# Fitting a minibinder to fructose-bisphosphatase

This site on fructose-bisphosphatase mixes greasy side chains with acidic and basic ones, spread over helices, strands and loops. A binder has to cover the nonpolar surface without stranding charges, because a charged group pulled out of water is costly unless it finds a partner.

Here a 65-residue minibinder takes on that problem. All structures and effects on binding come from computed models of the complex, and none is measured.

Target sequence: MRHLLAQIYFFVVTFLIDAVNPPLWLRYMDGRLKLLSAEIVDRIARRVKRESNKCFSKLGKTIDIGADGTPTKYVDRIAEDVAIKIIRNSNIRVNLLSEEAGFMDFNGEYTLVLDPLDGTRNAYRGIPFYSVSLAIGRNRLSDIEYGLVKNIPTGDVFVAEKNRGAFLNNRRISVYDYPYRDLVSSLTLGKNIDSKTLCLSKKHYVRSFGCVSLEMCMVATGALDFFLTGKEFMRVVDIAASTLIVREAGGFVKNIHGEELDMDLNLDERTSVVAACTEELIKEIVS

Starting binder: PRYLRIMRNVLRNMYFDSLEEVAEILNDVVAYYNLDDDEKAIVAQAYEAYKNGEVDEFFDQFPDD

Co-folded model of the target and the binder:
Amino acid sequence: MRHLLAQIYFFVVTFLIDAVNPPLWLRYMDGRLKLLSAEIVDRIARRVKRESNKCFSKLGKTIDIGADGTPTKYVDRIAEDVAIKIIRNSNIRVNLLSEEAGFMDFNGEYTLVLDPLDGTRNAYRGIPFYSVSLAIGRNRLSDIEYGLVKNIPTGDVFVAEKNRGAFLNNRRISVYDYPYRDLVSSLTLGKNIDSKTLCLSKKHYVRSFGCVSLEMCMVATGALDFFLTGKEFMRVVDIAASTLIVREAGGFVKNIHGEELDMDLNLDERTSVVAACTEELIKEIVS
Amino acid sequence: PRYLRIMRNVLRNMYFDSLEEVAEILNDVVAYYNLDDDEKAIVAQAYEAYKNGEVDEFFDQFPDD
């Protein structure tokens, strides 16, 4: 019985590989990029959880200066080191753009755009709302073909592939189609708040979560009608995966001036972000 | 084993248009982890579990971590 089933499986799997007769390396590279991404995200999530169980205060220890000139926290370093090791040990040529290491050129056709830990302050303070964010693209934000965001504390996984929709734990998600008042939003608040954000904080049911990728994903699920970070502080690593997820859920992502978001895959450019369920809502927000 | 955890994650979290696409990603798992014949048989069982809507039940028989 088992010998027969193994023979049937081997024939079926082998036949499916050969039946389409595509270039083997091309097909495997596409699927292997998704597997590499899943492995990176799984390993980062597991490592961060393990370290947080030991000591939250160690996670927040400044240990270096990152590629963008900002302090590297211990948790950021351990998350990024996991990703670099996995990429280097793989047989896959893919470039890496990440917050701490910057751009690493491995002569790949694709670039992995990695924010190894979004919501870092939440993580080292023990607030269970932080993520790993990973996107796959070529040269620009508009070239992102695949996006993956994992809520590390909950294990929830948001996924989108261009023209295939957005999903939470393999269930299709969509923005809330709600054109009326009494909106639910998340706003980036705090020191040096811009006047638009301050005005909006008085008009709606307002949240502020401190994790841009997950806040944008909550727009994609319909939990929020919009998310706004009005200052030009966001880098492509912060938003690449979640931008695709929002767009594939039927939502819209623009800057505070109502302009379409596109930018090179580097750490030099900064932007504001408005993610919303409808284009009409964005027009209202930015006006 | 790592391949089992990643295979479970992929089958639980990724969207596929067809069973052909599922077979393709599972063939990629075989190649990516350079699986042997016994491990390939487990991948075949995972394919059948996905087809029958039994992914969680199938992976419950293996240790997590």

Each step makes one mutation in the parent sequence, meaning the best design so far. Only an improvement is carried forward.

## The binder's first two helices and their connecting loop

Binder M14, in the loop, rests against target K34. What happens to affinity when M14G is introduced? Predicted affinity falls sharply, and the model cannot place the binder reliably. Glycine removes the side chain and loosens the backbone, and either change could be responsible.

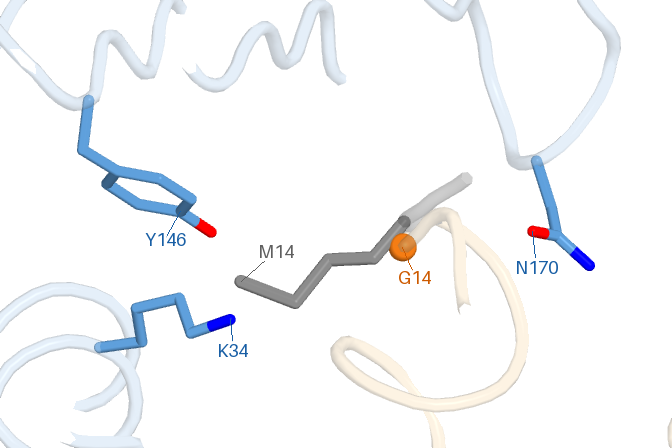
M14G beside target K34, Y146 and N170, with the old side chain gray, the new residue orange and target residues blue. In every panel, a dashed line is a polar contact in that particular model; some don't hold up in repeat predictions, and the text doesn't count them.

In helix 2, binder D28 lies against target G31. How is the thermodynamic favourability of binding affected by D28F? It is predicted to drop steeply, with no dependable pose. Glycine lets a neighbouring helix come very close, perhaps leaving too little room for a phenyl ring.

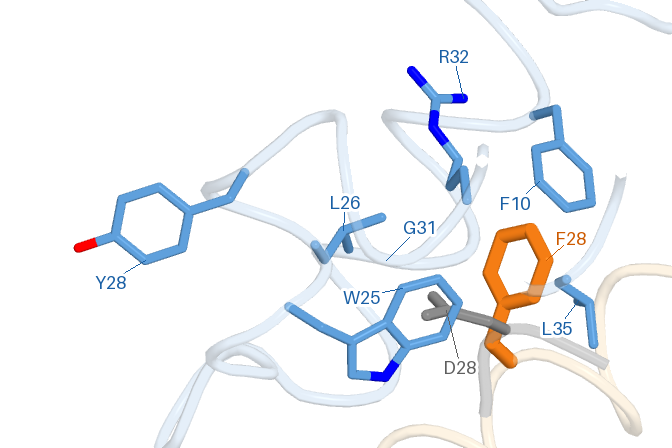
D28F with target residues including Y28, G31, R32 and L35.

What's the verdict on R12M, where the binder's helix 1 arginine only grazes target N169 and N170? Neutral: modelled binding is about the same. Methionine grazes the same pair, suggesting that neither side chain contributes much. Elsewhere, binder D65 trades its salt bridge with target R46 for a backbone hydrogen bond.

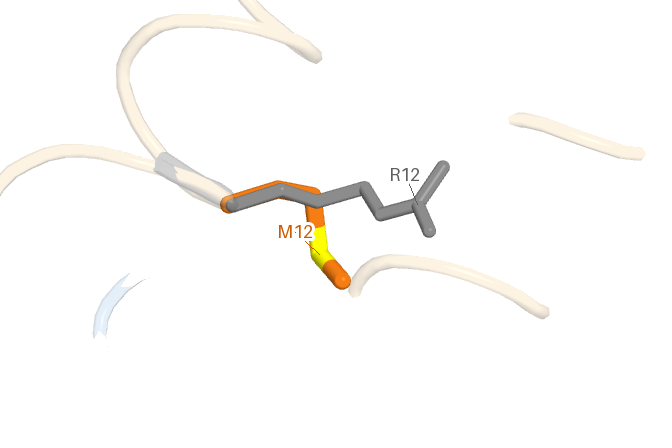
R12M, with no target residue near enough to draw.

Binder E20, in helix 2, just brushes target V20. What happens to affinity with E20W? Predicted affinity holds steady. Tryptophan reaches target I17, but this peripheral contact apparently adds little.

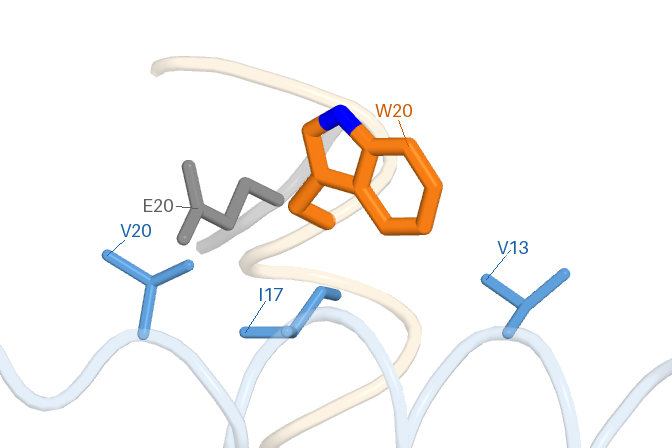
E20W with target V13, I17 and V20.

Further along helix 2, binder Y32 nestles against target L35, L36 and I92 and hydrogen-bonds to E39. How does Y32W affect the favourability of binding? The computed favourability goes far down, and no trustworthy complex emerges. Tryptophan is bulkier and lacks the hydroxyl, so it probably cannot reproduce tyrosine's fit.

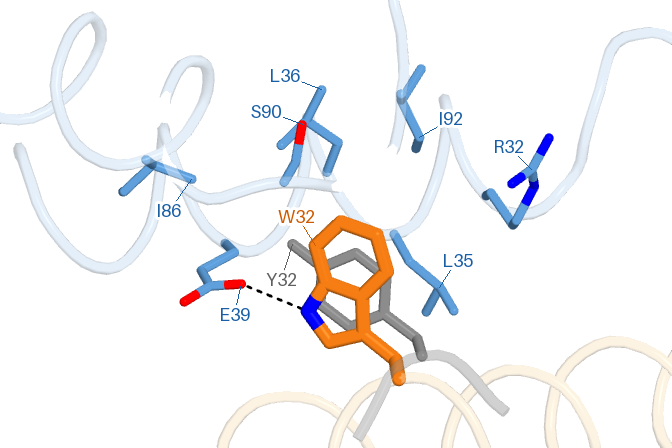
Y32W with target residues including L35, L36, E39 and I92.

What's the verdict on E20D, which shortens the binder glutamate that skims target V20? Neutral, with predicted binding essentially unchanged. Aspartate makes glancing contact with target A19 and V20. Binder A44 leaves target Y9 and binder D65 loses its salt bridge to target R46, so both contacts look dispensable.

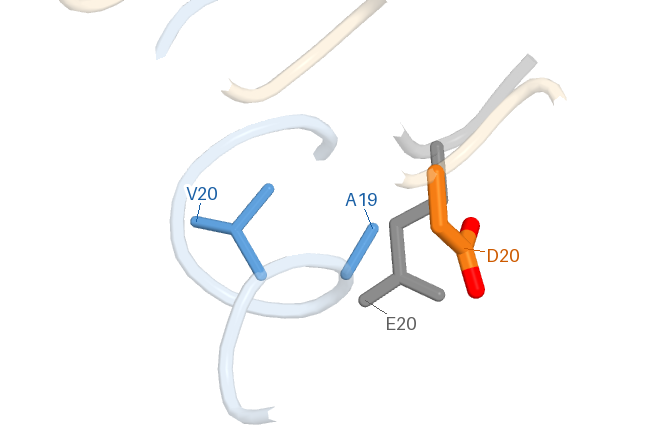
E20D with target A19 and V20.

Binder R5, in helix 1, lies along target D42 and R46 and forms a salt bridge with D42. What happens to affinity with R5K? Predicted affinity falls a long way, and the binder's placement becomes uncertain. Lysine keeps the charge, so arginine's reach or its flat, hydrogen-bonding guanidinium group probably matters.

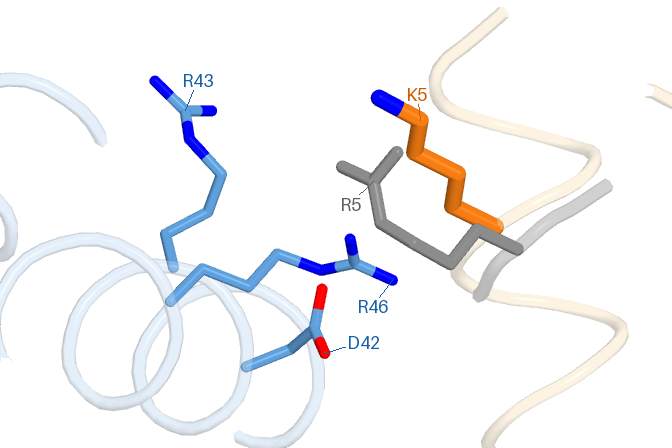
R5K with target D42, R43 and R46.

In the loop, binder D17 forms a salt bridge with target R164. How is the favourability of binding affected by D17Y? It plunges in the prediction, which offers no reliable pose. A neutral ring cannot replace the charge pairing, a plausible cause of the loss.

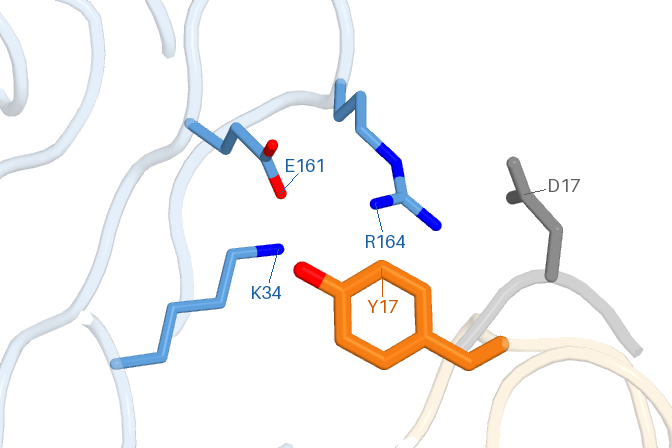
D17Y laid onto the parent's pose, with target K34, E161 and R164.

## Against the target's strands

Binder N13, at the end of helix 1, sits against target V157. What's the verdict on N13D? Favourable: predicted binding improves, and this becomes the parent sequence. Aspartate keeps the V157 contact and its backbone hydrogen-bonds to that of target N170, while binder A44 leaves target Y9. The new bond does not involve the side chain, so the benefit may be indirect.

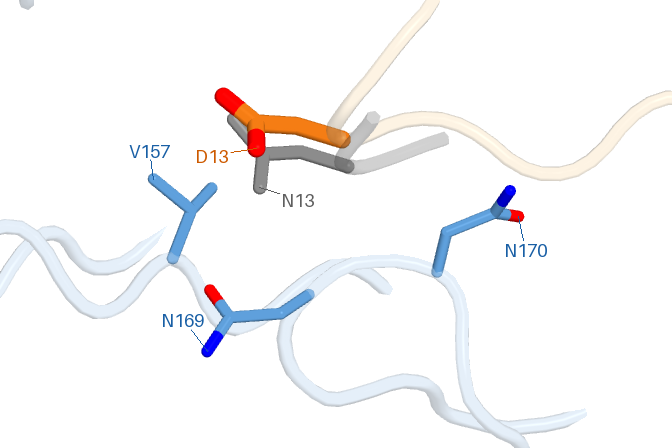
N13D with target V157, N169 and N170.

In this parent, binder M14 only brushes target K34, Y146 and N170. What happens to affinity when M14Y is introduced? Modelled affinity holds steady. Tyrosine contacts target Y146, L148 and V159 and hydrogen-bonds to Y146, but the cost of accommodating a rigid, polar-tipped ring may cancel those gains.

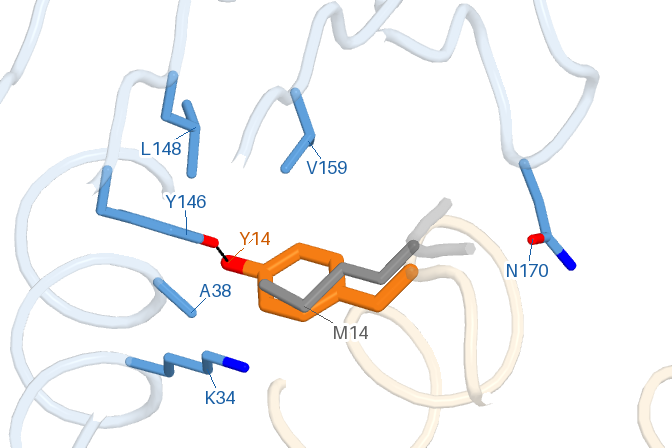
M14Y with target residues including Y146, L148 and V159.

## Around the target's E39

Binder R2, in helix 1, forms a salt bridge with target E39 but sits near the positive R43. How does R2E affect the favourability of binding? Predicted favourability goes up, and the mutation joins N13D in the parent sequence.

Glutamate pairs with R43 while lying against the like-charged E39. Each version has an attraction and a repulsion, so the basic partner seems the more useful one. Binder D13 loses its backbone bond to target N170, suggesting that bond is not essential.

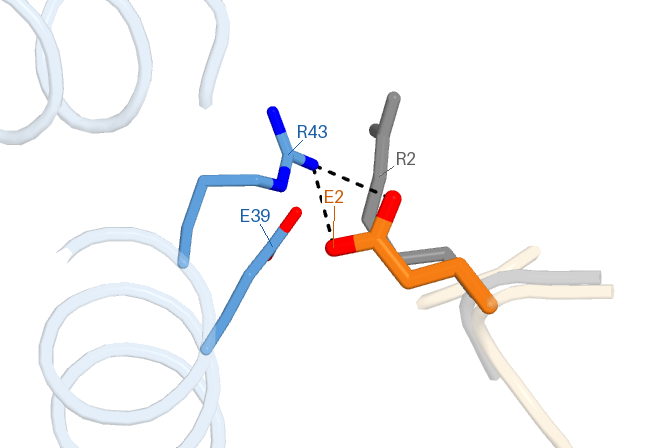
R2E with target E39 and R43.

Binder Y32 now contacts target L35 and I92 and still hydrogen-bonds to E39. What's the verdict on Y32L? Unfavourable, with weaker predicted binding. Leucine keeps the nonpolar contacts but loses the hydrogen bond. Elsewhere, binder V10 meets target L35, and binder E2 pairs with target R46 while nearing the like-charged D42. Together with Y32W, this suggests that the hydroxyl matters.

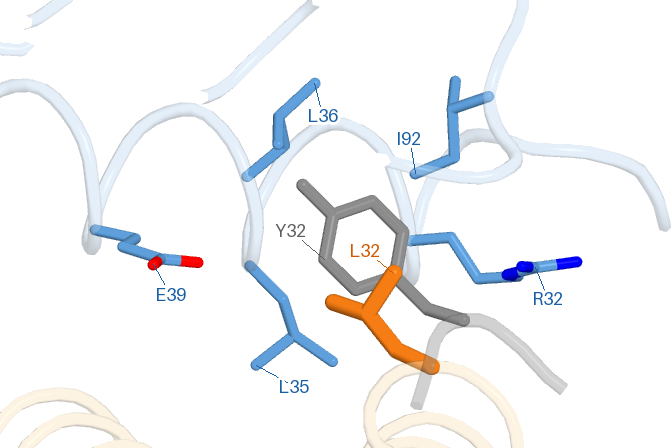
Y32L with target residues including L35, E39 and I92.

## The binder's loop and the interface rim

Binder R12 now sits near another positive charge, target K150. What happens to affinity with R12Q? Predicted affinity stays about level. Glutamine removes that repulsion and lightly touches target N169 and N170. Water may already screen the charges here.

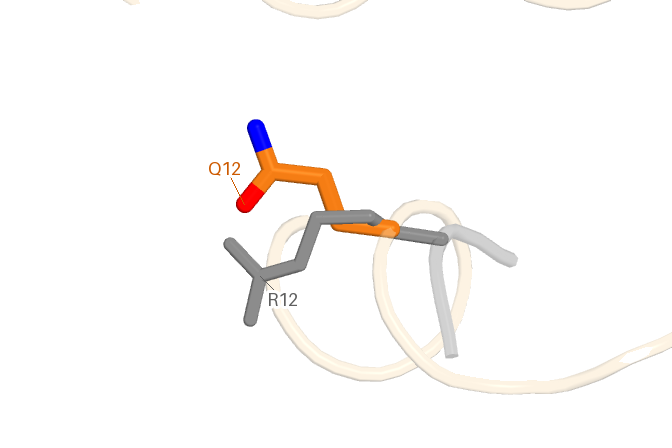
R12Q, with no target residue close enough to show.

Binder M14 again rests on target K34 in the current parent. How is the favourability of binding affected by M14L? It goes up in the model, and the parent sequence takes on the mutation. Leucine contacts both K34 and target V159. Its branched, less flexible side chain may fill the space between helix and strand at little entropic cost.

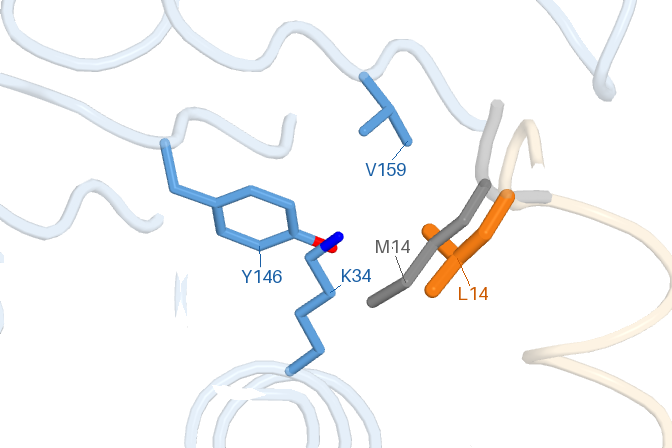
M14L with target K34, Y146 and V159.

What's the verdict on E24D, at a position in binder helix 2 with no lasting target contact? Neutral: computed binding hardly changes. Aspartate keeps the charge and only skims target V20, probably too lightly to matter.

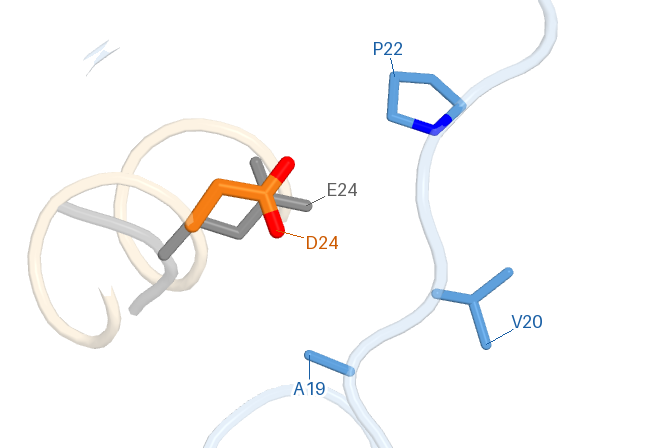
E24D with target A19, V20 and P22.

Binder V30, in the same helix, also lacks a consistent target partner. What happens to affinity with V30Q? Expected affinity holds steady, although the binder shifts on the target. Glutamine finds no regular partner either, which may explain the tolerance.

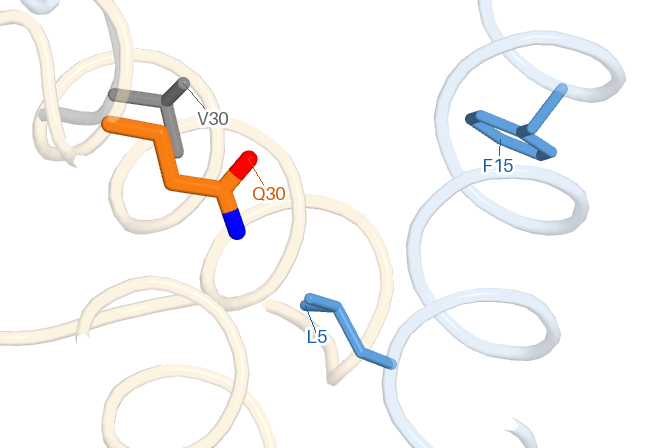
V30Q with target L5 and F15.

Binder L14 lies against target K34 and V159. How does L14F affect the favourability of binding? Predicted favourability goes down, so leucine stays. Phenylalanine touches the same residues, and the contacts alone do not explain the loss. A flat ring may suit this space less well, consistent with tyrosine offering no gain over methionine.

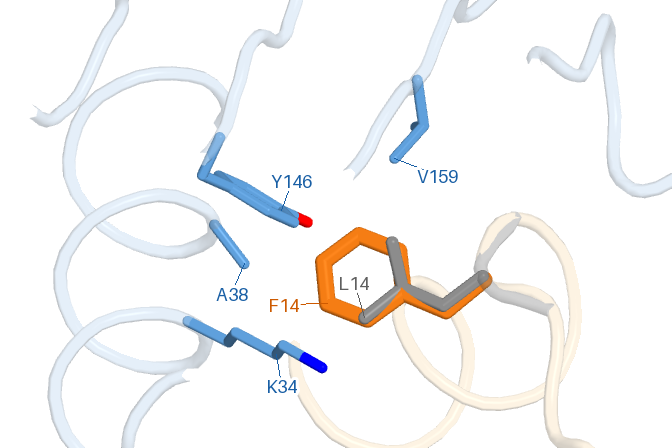
L14F with target K34, A38, Y146 and V159.

## The interface as a whole

The best design in the series is R2E+N13D+M14L, predicted to bind far better than the start, with a confidently modelled interface.

Final binder: PEYLRIMRNVLRDLYFDSLEEVAEILNDVVAYYNLDDDEKAIVAQAYEAYKNGEVDEFFDQFPDD

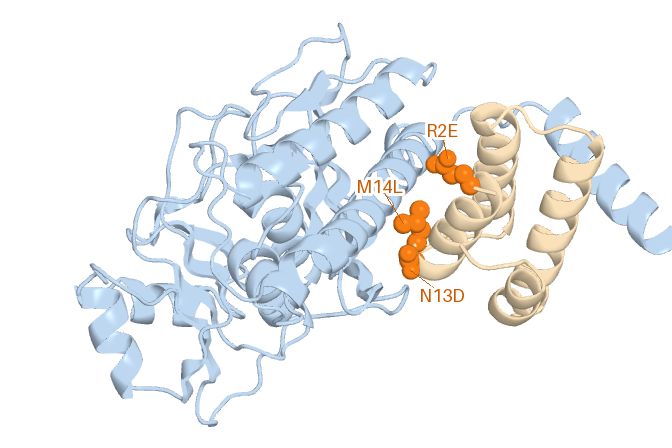
The final complex, with the target pale blue, the binder pale orange and side chains that differ from the start as orange spheres.

The predictions favour a binder that covers the target helix from G31 to R46 and reaches onto the neighbouring strands. In binder helix 1, that means glutamate at position 2 facing target R43, arginine at 5 alongside target D42, and aspartate at 13 against target V157. The loop does best with a medium-sized aliphatic residue at 14, between target K34 and V159, and aspartate at 17 for target R164. Helix 2 favours a small residue at 28 over target G31, and tyrosine at 32 to combine nonpolar contact with a hydrogen bond to target E39.

Binder I6, I25, V29 and helix 3 add further packing, though no step tests them. Binder positions 12, 20, 24 and 30 tolerate the substitutions tried without gain.

The models argue against glycine or phenylalanine at 14, bulky rings at 17 and 28, and even the seemingly conservative R5K and Y32W. At this site, shape and the placement of polar groups appear to count for more than simply adding contacts.